How can a small protein grip a surface that mixes strand edges, whose backbone needs hydrogen-bond partners, with nonpolar patches bordered by charge? This is the problem posed by our target, an abasic site processing protein from Ruminococcus, or possibly one domain of it. All structures and outcomes here are computed, not measured: they reflect how a model rates each interface.

Target sequence: MTDSWYRRRCVIPASWYYEWGYPVYDDDSRSITEHRNTKKVKFAIQTEGSDITYIAGLYRYEEHDGMQVPMFSVLTREAAGTVKDIHDRMPVILDKDNILEWIRPNGDPSAIVEKALSNMVFERAVDYPRFPPETITA

Starting minibinder, 77 residues: MIDVEIDRIYYPPPDPEEFYEKFILHPDKWEEFLEELRERLRDARGGAAVVLFMRLDDDGRVERIEAFYHPFRGLSR

The predicted pose of the binder on its target:
């Protein structure tokens, strides 16, 4: 991965992303049981205060059937901030102001990753309509 | 120190006319492009994703930004 890390970074702007996790309850909710009947549920997650969630990635071309096919990968990190309550990993989420430096070939990718955002909002996707609206939850 | 890992690899769909569009953008126009796309994403109700790539010329300078529009089917399971 070292070559793409240094020379072929990309960004995936999205309205939200999905992650599976156990339900999160408020501290003043004491109706949950200690027995393990809960299943993982799907959460829709997005950057707090932004209409667009910017996901960091790497890309490269691969040859398939004589054609050069672009491929990309999502970068993940240990979950931080509000996502820790849902899952142990999260995408590397970028601030809009860091995107050009991230995708430029001469930037310092480690420095940009250290500025990654961790203040996310989420909502259970099971509550979404068939075509989920843009939503923000705490 | 944030420890980074690769999650998974995505390929374009085999039928590009049906599942994605490619846009060629001047390096100074990508924010304007995303604002226009944001309105389309809200109207689509199912979400979509775009992948932004930077292309370099032979001297290592930014030549253009390419954007591939993927219906949400290409990024979700």
């Amino acid at each position: 991965m070292t070559d793409s890390w240094y020379r072929r970074r990309c960004v995936i702007p999205a309205s939200w992303y999905y992650e599976w996790g156990y339900p999160v309850y408020d501290d003043d909710s004491r109706s949950i049981t200690e027995h393990r009947n809960t299943k993982k549920v799907k959460f829709a997650i997005q950057t707090e205060g932004s209409d667009i969630t910017y996901i960091a990635g790497l890309y490269r071309y691969e040859e398939h059937d004589g054609m050069q096919v672009p491929m990309f990968s999502v970068l993940t990190r240990e979950a931080a901030g509000t996502v820790k309550d849902i899952h142990d990993r999260m995408p590397v989420i970028l601030d809009k102001d860091n995107i050009l430096e991230w995708i430029r070939p001469n930037g310092d990718p480690s420095a940009i990753v250290e500025k990654a955002l961790s203040n996310m909002v989420f909502e259970r996707a099971v509550d979404y309509p068939r075509f989920p609206p843009e939503t923000i939850t705490a | 120190m944030i420890d980074v890992e690769i999650d998974r690899i995505y390929y374009p769909p085999p039928d590009p006319e049906e599942f994605y569009e490619k846009f060629i953008l001047h390096p100074d126009k990508w924010e304007e492009f995303l604002e226009e796309l944001r309105e389309r994403l809200r109207d689509a109700r199912g979400g979509a994703a775009v992948v932004l790539f930077m292309r370099l010329d032979d001297d290592g300078r930014v030549e253009r930004i390419e954007a591939f529009y993927h219906p949400f089917r290409g990024l979700s399971r």

The binder's N-terminal loop pairs its backbone with target Val74 and Thr76, while its second strand pairs with target Val11 and Pro13. Its first helix sets Trp30 against target Ile99 and Leu100 and forms salt bridges to target Asp51. Each candidate carries replacements in the binder and is compared with the incumbent, the best design so far.

The first candidate, R8E with Y11L, leaves predicted binding unchanged. Both positions lie in the N-terminal loop. Residue 8 finds no lasting partner with either charge. Leu11 rests on target Phe72, where the tyrosine only grazed target Pro70 and Met71, but binder Asp7 loses its packing against target Val74, perhaps offsetting that gain.

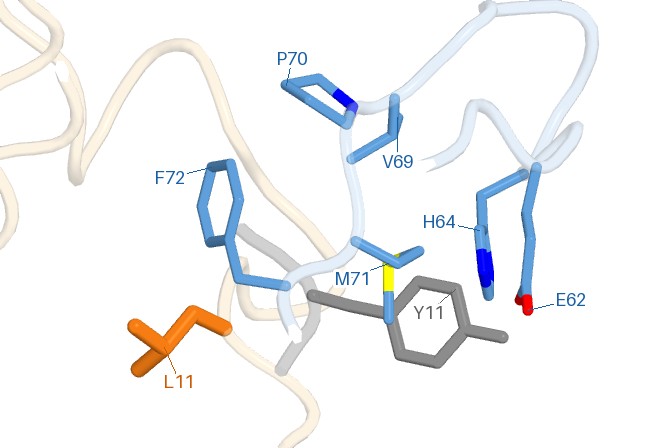
Y11L near target Pro70, Met71 and Phe72, with the old side chain gray, the new one orange and target residues blue. In every panel, a dashed line is a polar contact in that particular model; the text goes by what most predictions agree on, which may be fewer bonds.

Combining I2Q and Y10M in the same loop is predicted to be neutral. Glutamine gives up the isoleucine's hold on target Arg77, Val113 and Glu114. The flexible methionine, however, settles against target Arg60, Met71, Phe72 and Ser73, a patch the tyrosine hardly engaged. Loss and gain may cancel.

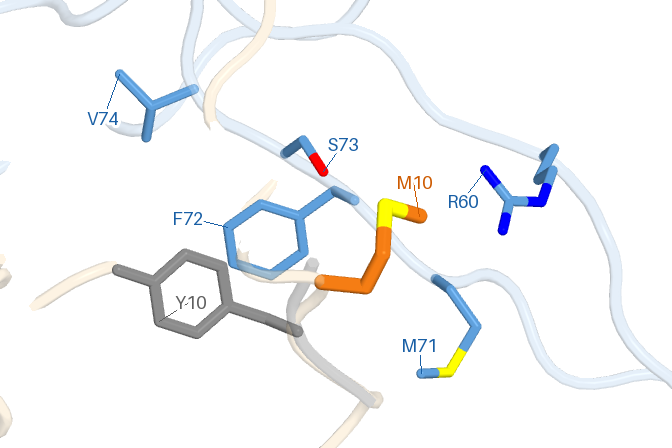
Y10M beside target Arg60, Met71, Phe72 and Ser73.

With the loop replacements R45L and A49R, the modelled interaction gets weaker. In the incumbent, Arg45 has no stable contact and Ala49 just brushes target Ile12 and Pro13. A long, charged arginine may fit badly there, but the candidate cannot be placed reliably, so the cause is uncertain.

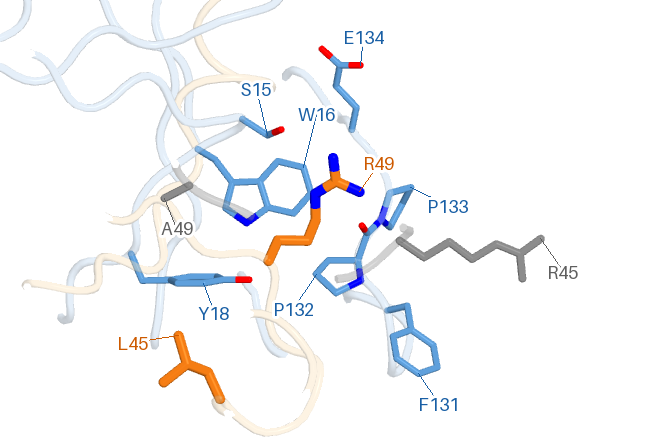
A49R and R45L laid onto the incumbent's pose, near target Ser15, Trp16, Tyr18 and Pro132.

V4A with L52H gives a poorer predicted binder, with no dependable docked arrangement. The incumbent's Val4 lies against target Leu75 and Val113, and its Leu52, in the second strand, covers target Pro13. Shrinking one side chain and making the other more polar could erode either nonpolar contact.

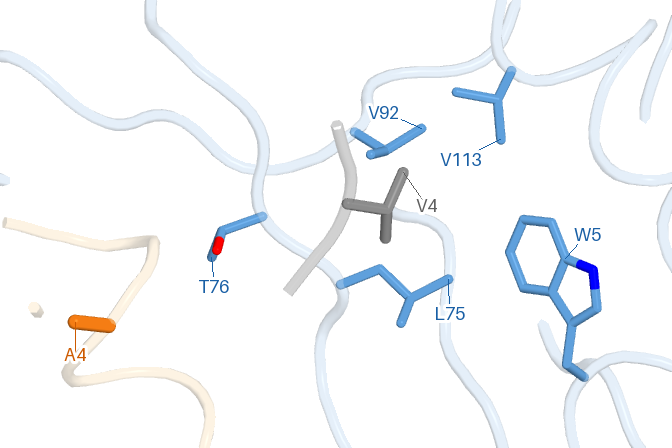
V4A superimposed on the incumbent's pose, with target Leu75, Val92 and Val113.

Predicted binding is reduced by D7A with L41A. Binder Asp7 both pairs its backbone with target Val74 and leans on it, whereas Leu41, in the first helix, only skims target Ser15. Trimming the aspartate might unsettle the paired loop, although the model offers no trustworthy geometry to check this.

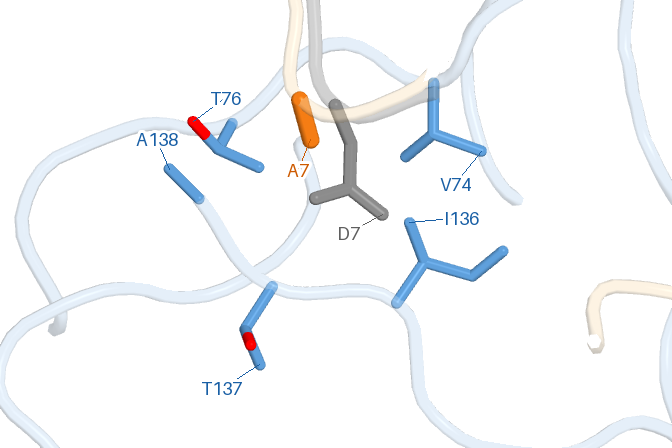
D7A next to target Val74 and Thr76.

The pair E31I and M54K is predicted to be deleterious. In the incumbent, helix residue Glu31 lightly touches target Lys96, and strand residue Met54 nestles against target Ile103 and Arg104. Lysine would bring positive charge toward that arginine, a plausible penalty, but the candidate's placement is unresolved.

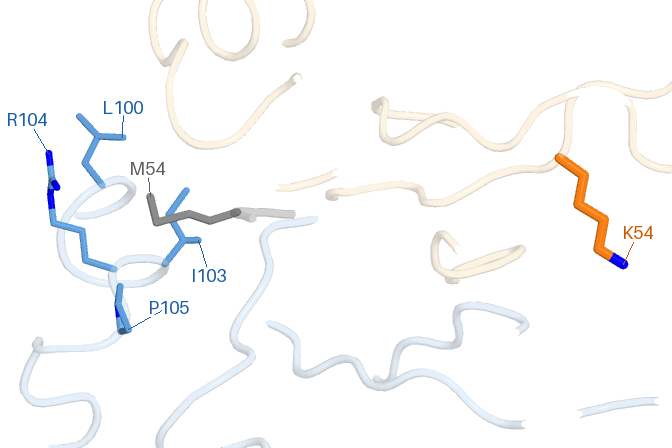
M54K overlaid on the incumbent's pose, near target Ile103 and Arg104.

I9V with L41I makes no appreciable difference to predicted binding. Loop residue 9 progresses from a glancing contact to a backbone hydrogen bond with target Ser73. In the helix, Ile41 meets target Pro13, Ala14, Ser15 and Ile52, much more than leucine did. Added contacts alone evidently need not improve a design.

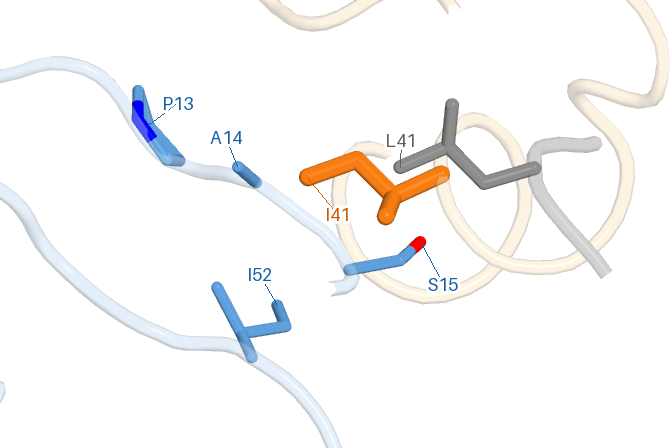
L41I among target Pro13, Ala14, Ser15 and Ile52.

The candidate bearing M1Q and V51A is an equivalent predicted binder. Either terminal residue scarcely reaches target Glu114. In the second strand, alanine surrenders the valine's close fit against target Cys10 and Phe72. New polar contacts from the binder's tail, including a salt bridge to target Glu19, may compensate.

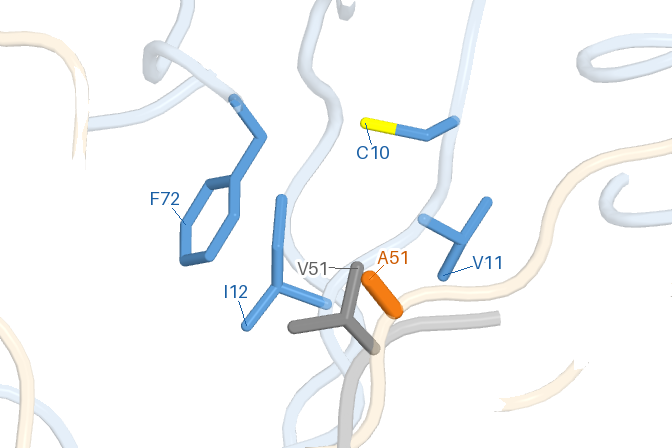
V51A facing target Cys10, Val11 and Phe72.

After R8Q and E31F, the modelled interaction is about as strong as before. Gln8 makes faint contact with target Phe72, Ser73 and Val74, where arginine had no steady partner. Phe31 loses the glutamate's slight touch on target Lys96, and its ring finds nothing to settle against.

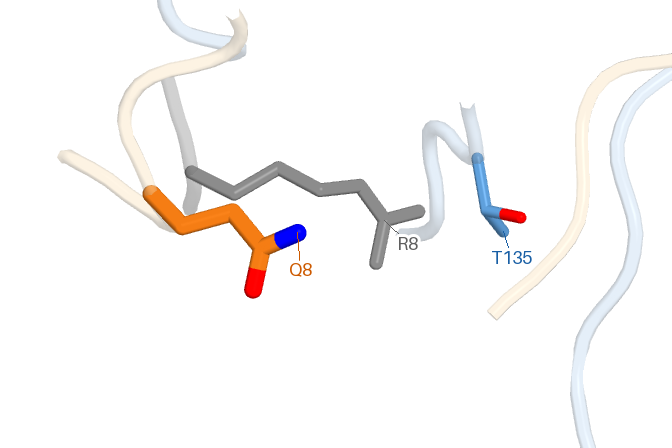
R8Q shown with target Thr135.

Y10F with P12Y is predicted to be neutral. Phe10 engages target Phe72 and Val74 more closely than tyrosine did and pairs its backbone with the former, while residue 12 stays marginal near target Pro70. Binder Ala48 also gains hydrogen bonds to target Ser15. The contacts do not explain why these gains bring no advantage.

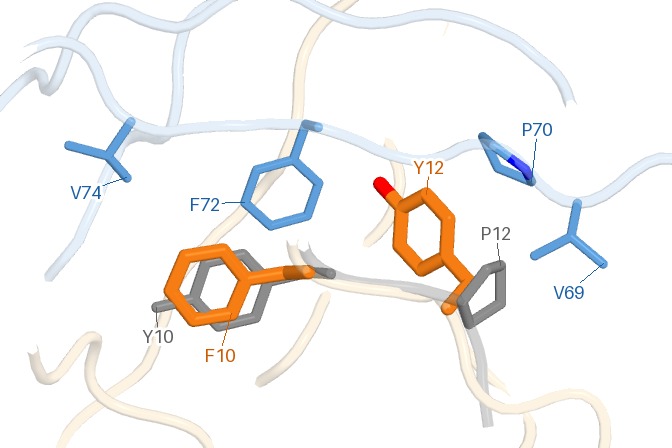
Y10F and P12Y alongside target Val69, Pro70, Phe72 and Val74.

F72L and R73E, in the C-terminal loop, improve predicted binding, and both are carried forward in a new incumbent. Leu72 contacts target Trp16 as well as target Tyr18, the phenylalanine's partner, suggesting that a branched aliphatic group fits these rings better. Elsewhere, binder Ala48 gains backbone hydrogen bonds to target Ser15. Glu73, like the arginine before it, has no persistent contact, but the charge reversal could act at a distance, so the credit belongs to the pair.

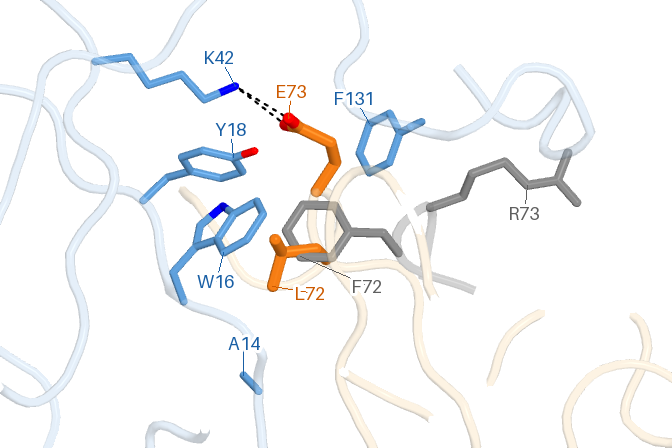
F72L and R73E near target Trp16, Tyr18 and Lys42.

Against this incumbent, Y10D with L56V leaves predicted binding unchanged. Asp10 exchanges the tyrosine's contacts with target Phe72 and Val74 for a salt bridge to target Arg60 and a hydrogen bond to target Ser73. Binder Tyr11 takes over the backbone pairing, which may explain the tolerance. In the second strand, Val56 meets target Pro105 just as leucine did.

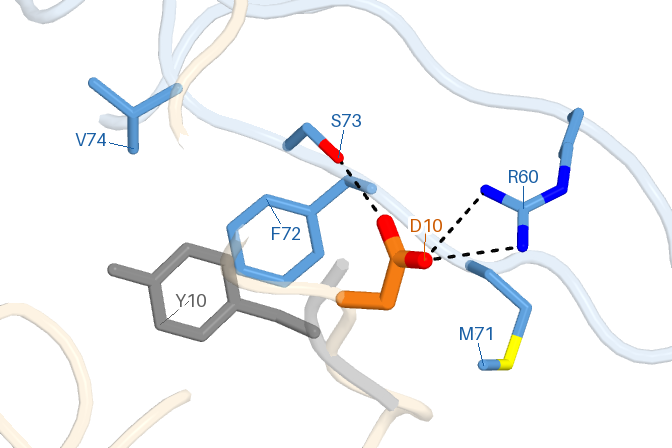
Y10D with target Arg60, Met71 and Ser73.

The modelled interaction weakens with A48E and M54L. Glu48 loses the alanine's backbone hydrogen bonds to target Ser15. Leu54 keeps contact with target Ile103 but lacks the methionine's contacts with target Arg104 and Tyr59. Binder Leu72 also leaves target Trp16. Either replacement could be responsible for the loosening.

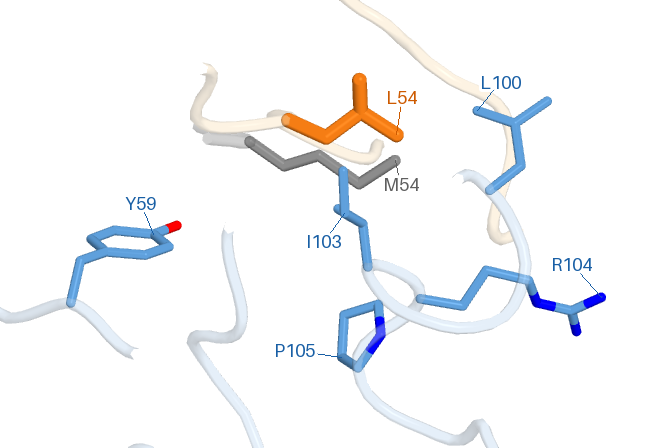
M54L beside target Tyr59, Ile103 and Arg104.

L41A with V50A yields a far better predicted binder, which becomes the incumbent. Leu41, by now seated against target Pro13, Ala14 and Ile52, gives way to an alanine that merely grazes target Ser15. Ala50 preserves the strand's backbone bond to target Pro13 and now also lies against that residue. Less bulk may let helix and strand sit more comfortably around the proline. Since L41A was predicted to be deleterious alongside D7A, its value may depend on context, and neither alanine can be credited alone.

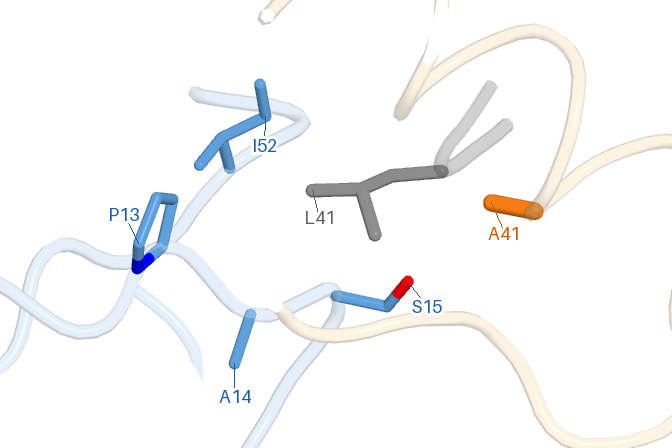
L41A opposite target Pro13, Ala14, Ser15 and Ile52.

Predicted binding falls sharply with I2L and L75P. Leu2 still reaches target Arg77 and Val113 but loses the isoleucine's packing and backbone bond with target Glu114. In the tail, Pro75 abandons the leucine's contacts with target Ile12 and Phe72. The binder shifts, possibly because both ends are loosened at once.

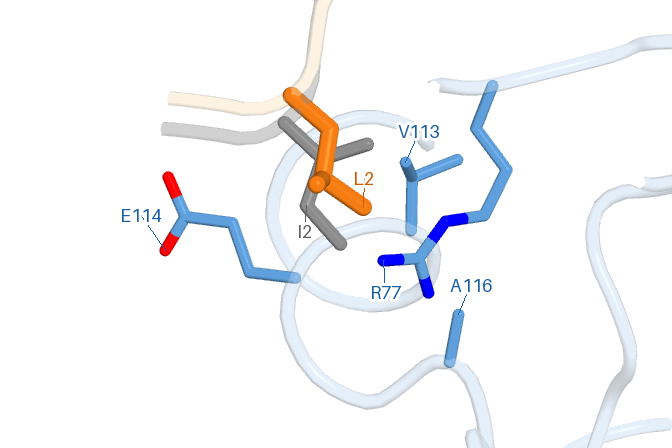
I2L near target Arg77, Val113 and Glu114.

R38E with L52W is predicted to be strongly deleterious. In the helix, Glu38 trades the arginine's salt bridge to target Asp51 for one to target Lys96, removing a like-charge approach. Trp52 keeps the backbone bond to target Val11 and extends beyond target Pro13 to Ile99 and Ile103. These contacts look attractive, yet the binder moves and its N-terminal loop rearranges, suggesting that the large ring or the new charge pairing is accommodated at a cost elsewhere.

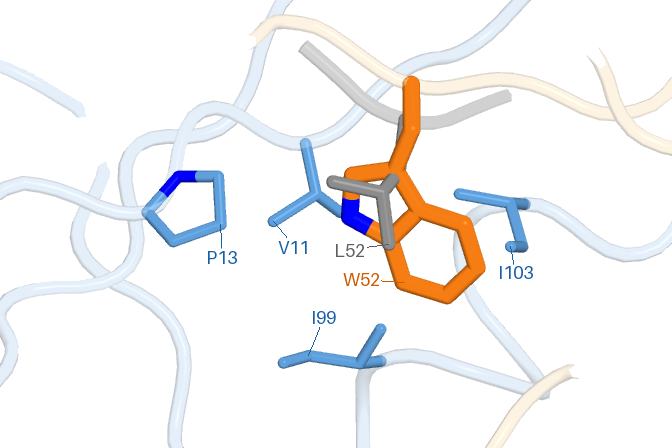
L52W among target Val11, Pro13, Ile99 and Ile103.

A49P and S76T together make the modelled interaction much weaker. Thr76 retains the serine's contact with target Tyr18, but Pro49 loses the alanine's fit against target Ala14, and the binder is displaced. Proline restricts backbone angles, so it may distort the approach to the second strand.

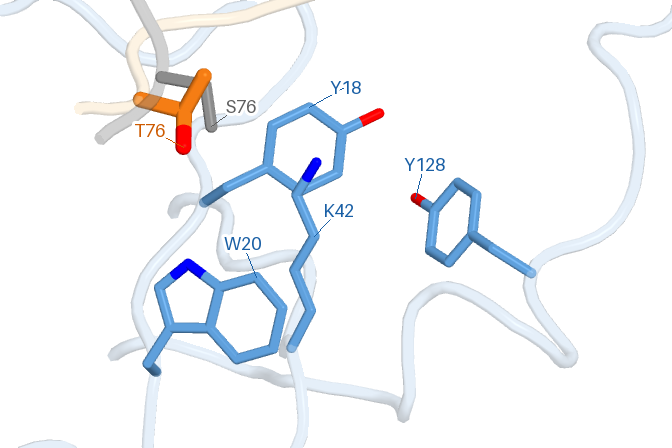
S76T beside target Tyr18, Trp20 and Lys42.

Pairing A49P with L52W produces a far poorer predicted binder. Residue 49 loses target Ala14 and finds no other partner, while Trp52 stays on target Pro13 but forfeits the backbone bond to target Val11. The binder again changes position. This deepens suspicion of both replacements, though neither has been examined alone.

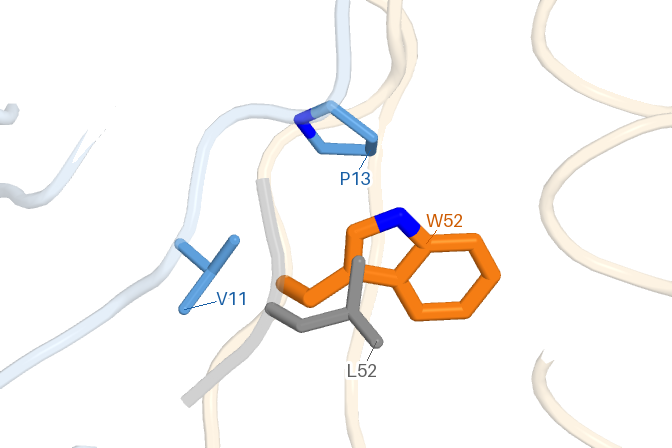
L52W with target Val11 and Pro13.

With I2L and A48E, predicted binding is greatly reduced. The incumbent's Ile2 and Ala48 make backbone hydrogen bonds to target Glu114 and Ser15, respectively. No reliable complex emerges, but earlier candidates carrying either replacement lost the corresponding bonds, so the same may happen here.

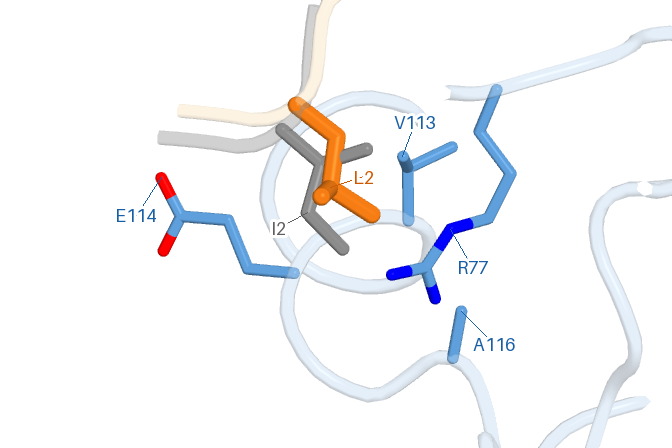
I2L placed on the incumbent's pose, by target Arg77, Val113 and Glu114.

The best design overall carries L41A, V50A, F72L and R73E. It is a far better predicted binder than the start, and its interface is modelled with confidence.

Final sequence: MIDVEIDRIYYPPPDPEEFYEKFILHPDKWEEFLEELRERARDARGGAAAVLFMRLDDDGRVERIEAFYHPLEGLSR

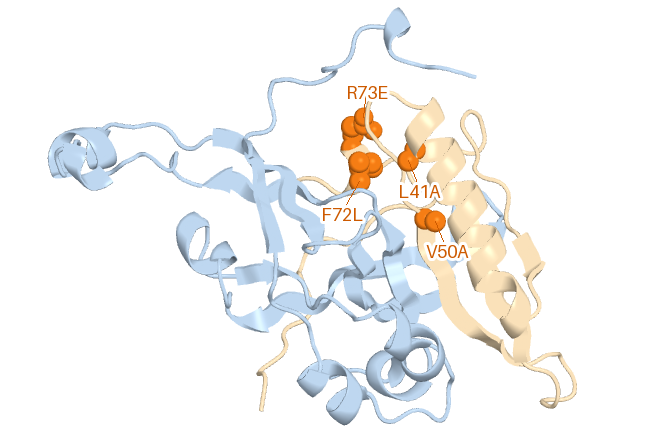
The final complex, with the target pale blue, the binder pale orange and side chains that differ from the start as orange spheres.

For this target, the predictions favor backbone pairing supported by nonpolar side chains of moderate size. Binder Glu5, Asp7 and Tyr11 pair with target Thr76, Val74 and Phe72, while binder Ala48, Ala50 and Leu52 pair with target Ser15, Pro13 and Val11. Around target Pro13 to Ser15, small residues appear to suit best, with alanine at binder positions 41, 48, 49 and 50. The favored binder keeps branched Ile2 and Val4 against target Val113, aromatic Trp30 and flexible Met54 on the target helix bearing Ile99 and Ile103, and leucines at 72 and 75 against target aromatic rings. Its Glu5 and Arg38 complement target Arg89 and Asp51, whereas its positions 8 and 10 tolerate varied chemistry.

Because the replacements come in pairs, each individual warning is an inference. The predictions nevertheless favor avoiding glutamate at binder position 48, proline or arginine at 49, aromatic rings at 52 and proline at 75, and leaving binder Ile2 and Met54 intact. Above all, they favor side chains that let the paired backbones stay seated over those that simply touch more of the target.